# Designing a minibinder against a cupin protein

The target was a bacterial cupin type-2 domain-containing protein.

Target sequence: MQMTVMTLQPGEDIGLELRTTTDQFLRVEQGSGIVMMGDSEEDLDFQQRVEDDFAIFIPAGKWHNLRNDSDVPLKLYSIYTPVEHPHGTVHKTREEGILHDHDH

Starting binder sequence: EELLKTFEIEPPDEFKKIFSDFPGFDDSHYLVLEIYEDGFKIIIKDKETGEVVYEEIKDKKIIVIP

Folding the sequences together gives this model.
């Protein structure tokens, strides 16, 4: 069980991500944006707008991103289903142009 | 309406402020989120009895990834 809080400034996103062993619940507390998802990182063919008070349920194994395409900050919180190894499959590094060590 | 997923969580105190419509969590409560295709439910339960002490339904306020 993990919980995080984030603020995305206008034009920012959470970064393209895949989690293979956790389901996620995201809740927009303030602002609006666009959620993008797909079965591959190259083809995020599912796109929907979200606004404050909306939630997003992301099953394990889906590539996803959430971008603040508005003029105001987007505030959200996230809840993850616990797994046996809580560090997950995503390694956080500061050097990539994309959060997931994917460089294009 | 079918239940897709349940999250059960004891959030830290900082998180409890996010639910400003509820009188706050203490050590006797925990949060339950029930995810449905067309909405979700926010539930506060007593840890010892399992009784629901707060419930809020968010109809159509969810994107469920297929």
């Amino acid at each position: 069980m993990q919980m995080t809080v984030m603020t995305l400034q206008p034009g920012e996103d959470i970064g393209l991500e895949l989690r293979t062993t956790t389901d996620q619940f995201l809740r927009v507390e303030q602002g609006s944006g666009i959620v993008m998802m797909g079965d591959s990182e190259e083809d995020l063919d599912f796109q929907q707008r979200v606004e404050d008070d909306f939630a997003i349920f992301i099953p394990a194994g889906k590539w996803h991103n959430l971008r603040n395409d508005s003029d105001v900050p987007l505030k959200l919180y996230s809840i993850y289903t616990p797994v046996e190894h809580p560090h997950g499959t995503v390694h956080k590094t500061r050097e990539e142009g994309i959060l997931h060590d994917h460089d294009h | 309406e079918e239940l897709l997923k349940t999250f059960e969580i004891e959030p830290p105190d900082e998180f409890k402020k996010i639910f400003s419509d509820f009188p706050g969590f203490d050590d006797s409560h925990y949060l339950v989120l029930e995810i449905y295709e067309d909405g979700f439910k926010i539930i506060i339960k007593d840890k010892e009895t399992g009784e629901v002490v707060y419930e809020e339904i968010k109809d159509k306020k969810i994107i469920v990834i297929p």

Every structure and outcome here came from computer predictions of the interface, and none was measured.

## 1. F15L and F40R

We begin with F15L and F40R, which made the modelled interaction far weaker. Binder residue 15 traded the target's Y77 for V5. The new arginine formed a salt bridge with target D53, but sat beside positively charged R27, where phenylalanine had packed. Repulsion and lost aromatic packing may both have mattered. The starting sequence remained the working design.

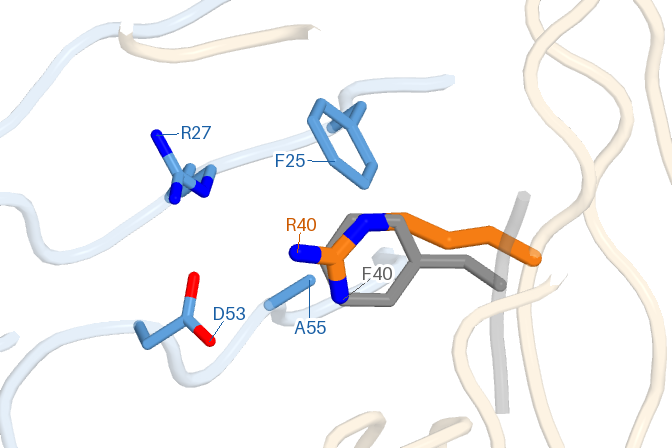
F40R, with the old side chain gray, the new one orange, and target F25, R27, D53 and A55 blue. Dashes in these pictures mark polar contacts in a single prediction; the discussion ignores those that don't recur across predictions.

## 2. F15L and I62N

Pairing F15L with I62N gave a variant predicted to bind worse, and it was dropped. This time leucine kept target M3 and Y77. The binder shifted, however, and its N62 took over a backbone hydrogen bond to target A55 from its K61. Either substitution could have been responsible.

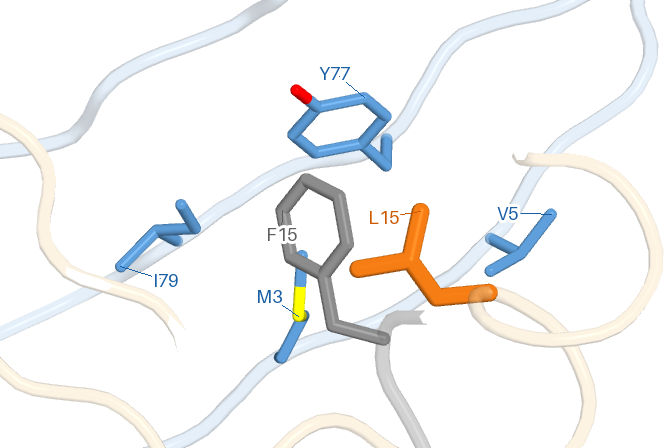
F15L beside target M3, V5, Y77 and I79.

## 3. F15A and F40S

With F15A and F40S, predicted binding was far worse, and neither was kept. No reliable pose emerged, so we can only infer that such small side chains failed to replace the rings covering target M3, Y77 and F25.

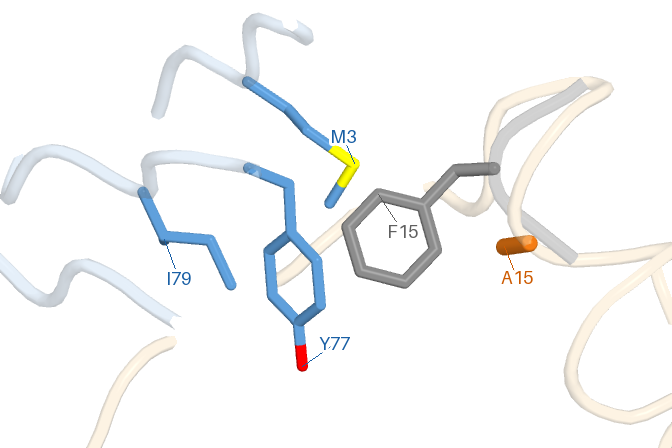
F15A laid onto the working design's pose, near target M3, Y77 and I79.

## 4. F19W and K58T

F19W and K58T greatly weakened the modelled interaction and were discarded. The binder could not be placed with confidence. Tryptophan may have fitted poorly against target Y77, while threonine could not supply lysine's salt bridge to target D53.

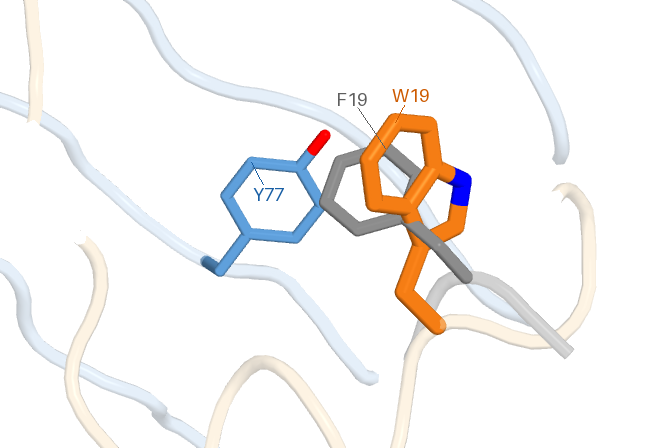
F19W overlaid on the working design's pose, beside target Y77.

## 5. F40M and P66S

Next came F40M and P66S, which lowered predicted binding and were set aside. Methionine still met target F25 and R27 but missed A55. At the binder's tip, serine lost the packing against target F46 and the backbone hydrogen bond to target K62. Both sites plausibly became less snug.

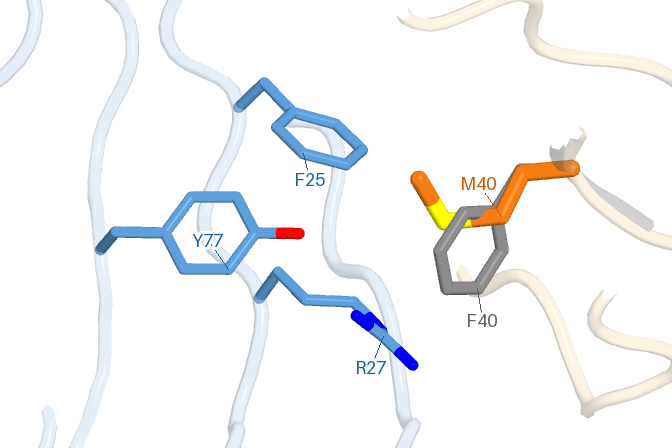
F40M near target F25, R27 and Y77, with the old binder laid onto the new pose.

## 6. E8T and V64L

E8T and V64L strengthened the modelled interaction, and this variant became the working design. Binder residue 8 still only grazed target M1, and residue 64 still lay against target F57. Elsewhere, the binder's I9 reached target Q2, and its E14 and I18 reached target V5. Leucine may have covered F57 better, but neither substitution was tested alone.

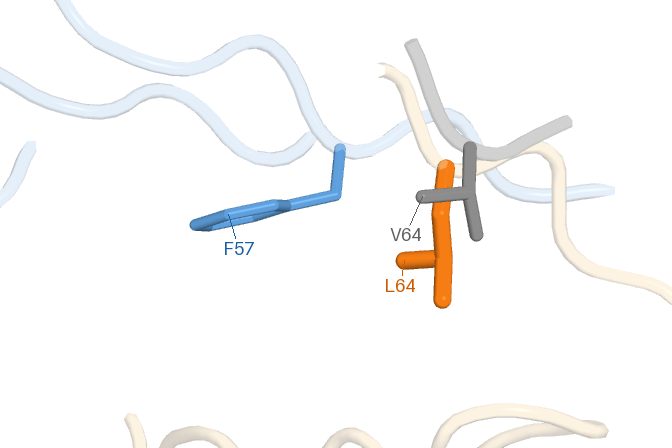
V64L beside target F57.

## 7. F7W and L64K

The variant carrying F7W and L64K was predicted to bind worse and went no further. Tryptophan kept phenylalanine's partners and added target D23. Lysine still touched target F57, but brought a charge to a nonpolar surface, which may have been costly. Binder I65 also lost target P59.

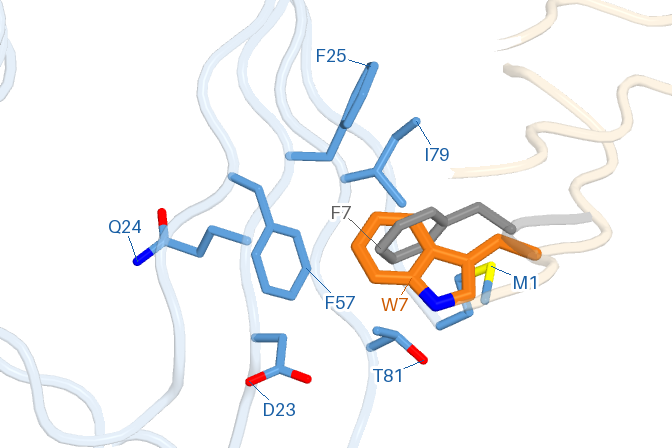
F7W among target M1, D23, F25, F57, I79 and T81.

## 8. E10L and I62Y

E10L and I62Y left predicted binding essentially unchanged, so the working design stood. Binder residue 10 had no lasting target contact in either form. Tyrosine gained packing against target D53 and F54 and a backbone hydrogen bond to A55, but binder F7 lost target F25 and F57. Perhaps the gains and losses cancelled.

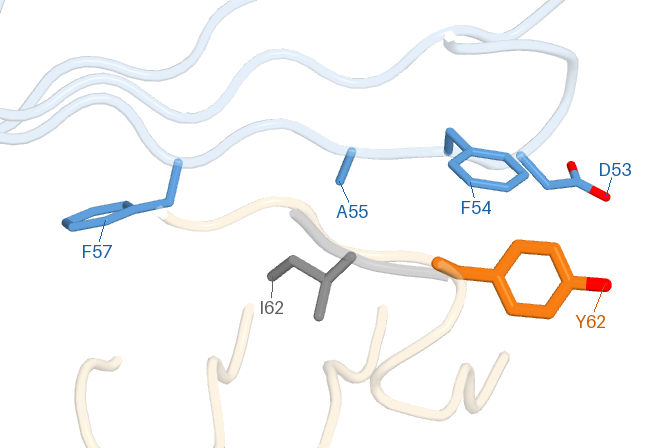
I62Y with target D53, F54, A55 and F57.

## 9. I9L and K58V

After I9L and K58V, the modelled interaction was much weaker, and both were abandoned. Leucine retained target M1, M3 and I79 but lost Q2. Valine, short and uncharged, gave up the salt bridge to target D53. Removing lysine's charge from beside target R27 apparently did not compensate.

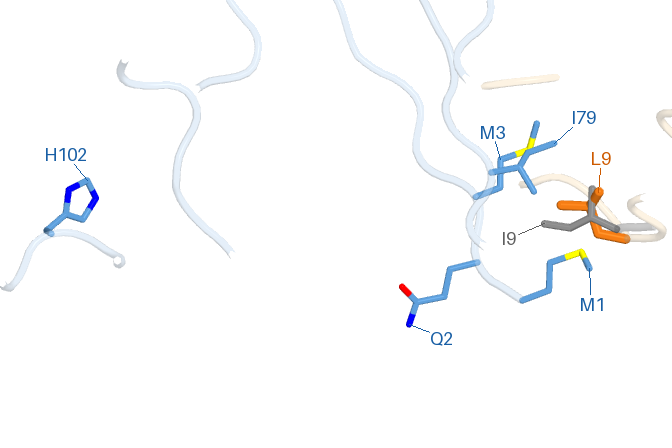
I9L near target M1, Q2, M3 and I79.

## 10. F22L and I65P

F22L and I65P improved predicted binding, and both entered the working design. Binder residue 22 made no persistent target contact before or after. Proline kept target P59 and packed against F57, giving up M37, F46 and K62, while binder F7 gained target D23 and Q24. Proline may have stiffened the tail in a useful shape, though the contacts alone did not explain the gain.

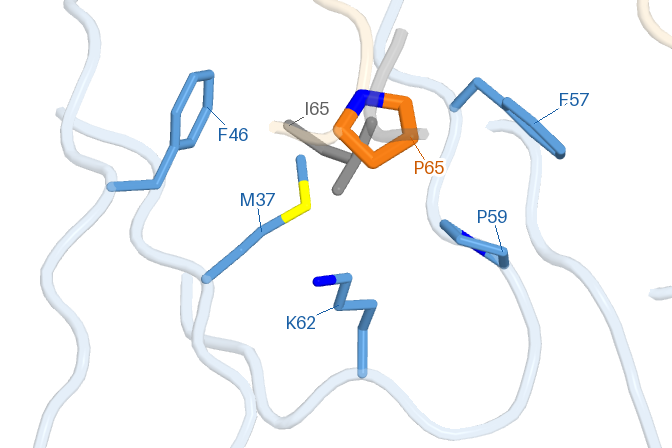
I65P among target M37, F46, F57, P59 and K62.

## 11. K5E and P65R

Together, K5E and P65R were predicted to bind far worse and were rejected. Glutamate replaced a salt bridge to target D23 with a meeting of negative charges, a likely penalty. Arginine reached target M37 and F46, but lost F57 and removed proline's backbone restraint.

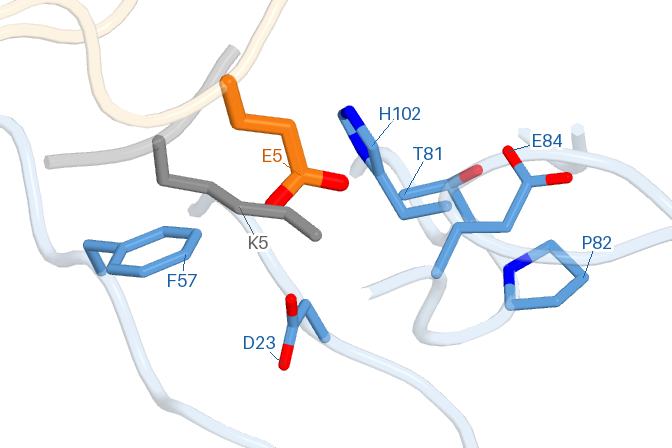
K5E near target D23, F57, T81 and E84.

## 12. F15W and P66V

F15W and P66V weakened the modelled interaction, leaving the working design in place. The larger ring kept target M3 but exchanged T4 and V5 for Y77. Valine merely brushed target F46, where proline had rested against M37, F46 and K62, suggesting a looser tail.

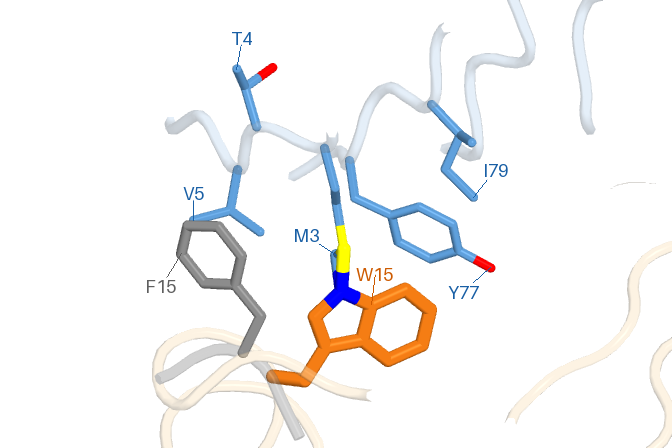
F15W beside target M3, T4, V5 and Y77.

## 13. K61S and L64M

With K61S and L64M, predicted binding fell sharply, and neither was retained. Serine preserved the backbone hydrogen bond to target A55 but lost the salt bridge to D53. Methionine still met target F57. The missing charge pair offered the simplest explanation, although methionine's flexibility could also have contributed.

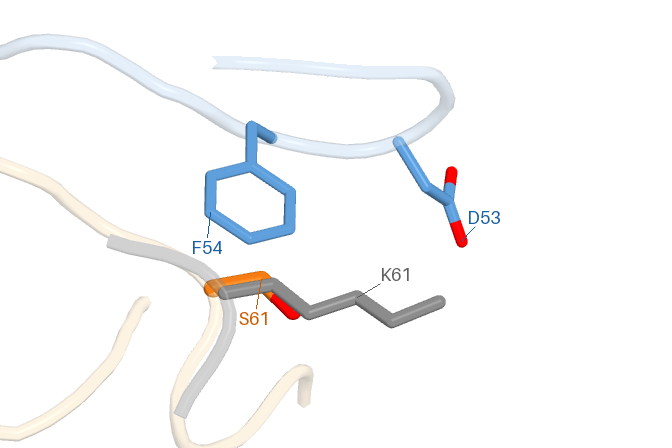
K61S beside target D53 and F54.

## 14. I18L and I43M

The I18L and I43M variant was predicted to bind worse and was dropped. Leucine, branched differently from isoleucine, kept target V5 and Y77 but missed E29. Binder residue 43 had no regular target partner either way, so any effect there was probably indirect.

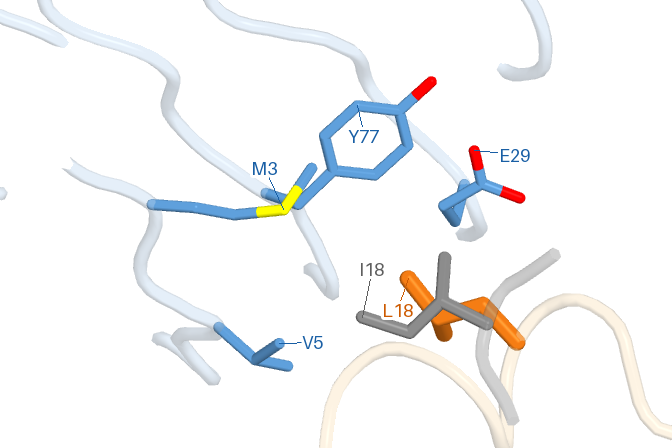
I18L with target M3, V5, E29 and Y77.

## 15. F19W and P66M

F19W returned alongside P66M, and the modelled interaction became far weaker, so the working design stayed. Tryptophan touched target M3 and Y77, just as phenylalanine had. Methionine lost most of proline's packing and only skimmed target F46. That echoed the earlier substitutions at binder position 66, but we cannot exclude a cost from the larger ring.

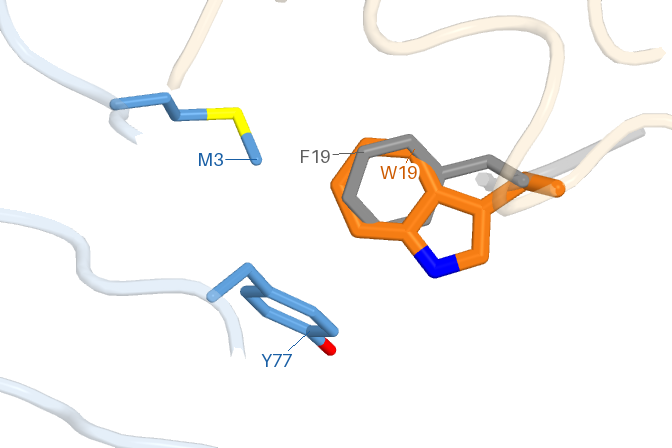
F19W beside target M3 and Y77.

## 16. K5R and F7V

K5R and F7V made predicted binding much worse and were discarded. Arginine preserved the salt bridge to target D23. Valine reached only target M1 and T81, leaving the patch around F25, F57 and I79 that phenylalanine had covered. It was probably too small for that site.

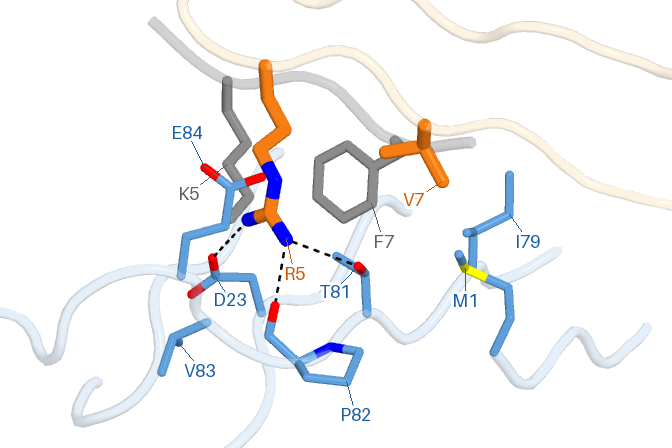
F7V and K5R near target M1, D23, I79, T81 and E84.

## 17. F7Y and L64I

F7Y and L64I produced a far weaker modelled interaction and were not adopted. Isoleucine kept target F57, but tyrosine retained only target T81. Its hydroxyl may have been hard to bury in this largely nonpolar patch. Size alone seemed an unlikely cause, since tryptophan had kept its contacts here.

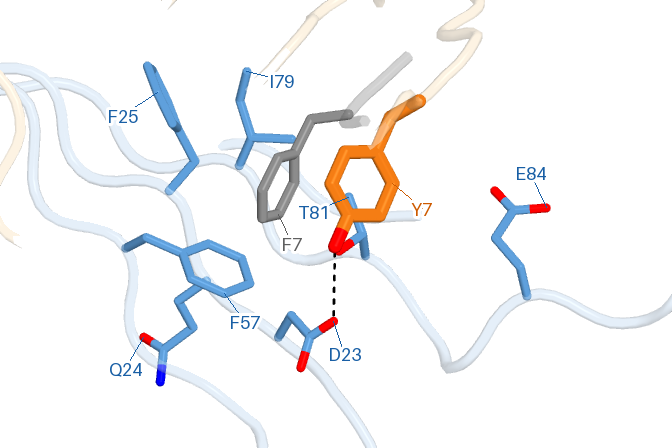
F7Y among target D23, Q24, F25, F57, I79 and T81.

## 18. K5Q and I44V

With K5Q and I44V, the variant was predicted to bind better and became the working design. Glutamine replaced the salt bridge to target D23 with a hydrogen bond and stayed against F57. A neutral donor may have been easier to accommodate beside that ring. Binder residue 44 lacked steady target contacts, but could have helped through the fold.

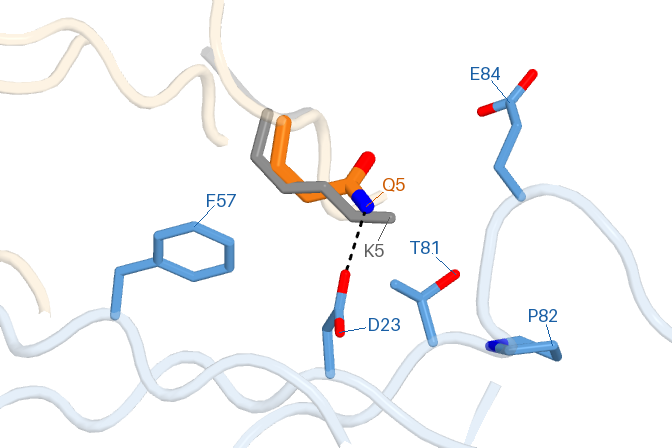
K5Q near target D23, F57, T81 and E84.

## 19. Q5N and K60Q

Q5N and K60Q greatly reduced predicted binding, and neither was kept. Asparagine maintained the hydrogen bond to target D23 and the packing against F57, while binder residue 60 still hardly met target F54. The shorter amide might have strained the geometry, but the contacts did not explain so large a loss.

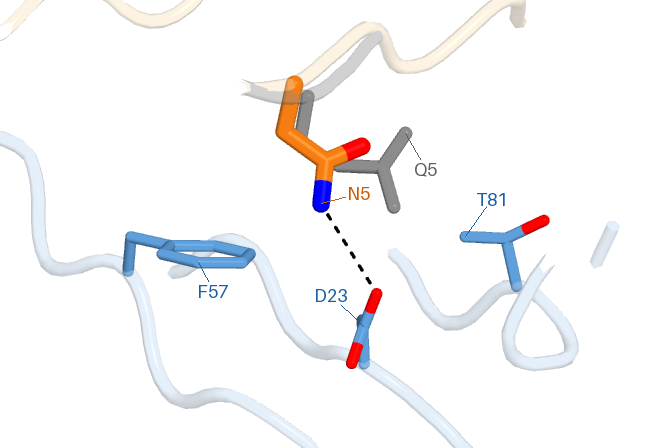
Q5N beside target D23, F57 and T81.

## What the predictions favored

The best design was variant 18, carrying K5Q, E8T, F22L, I44V, V64L and I65P. It was predicted to bind far better than the start, with a confidently modelled interface.

Final binder sequence: EELLQTFTIEPPDEFKKIFSDLPGFDDSHYLVLEIYEDGFKIIVKDKETGEVVYEEIKDKKIILPP

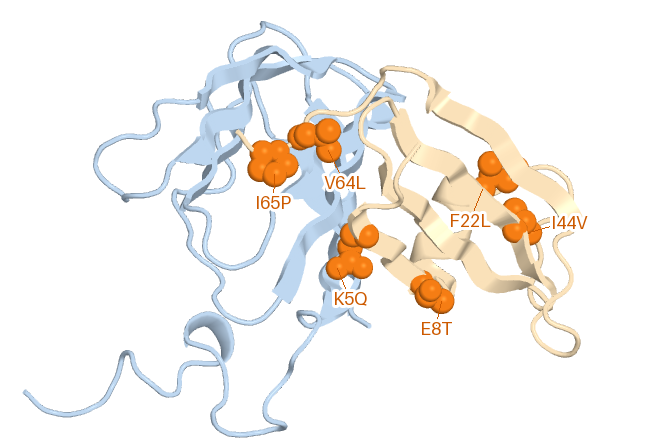
The final complex, with the target pale blue, the binder pale orange, and side chains that differ from the start as orange spheres.

So what did this target want? The predictions favored nonpolar side chains covering its strands: binder F7 against target F25, F57 and I79, binder F40 against target F25, R27 and A55, and binder I9, F15, I18 and F19 around target M3, V5 and Y77.

Along the binder's tail, they favored backbone hydrogen bonds from K61 and I63 to the target strand bearing A55 and F57, followed by leucine at 64 and prolines at 65 and 66. For polar partners, they favored lysines at binder positions 58 and 61 facing target D53, and glutamine at 5 facing target D23.

Because substitutions came in pairs, each preference remained an inference. With that caution, the predictions argued against shrinking or enlarging the binder's interface phenylalanines, replacing its terminal proline, removing its salt bridges to target D53, or adding like charges beside target D23 and R27.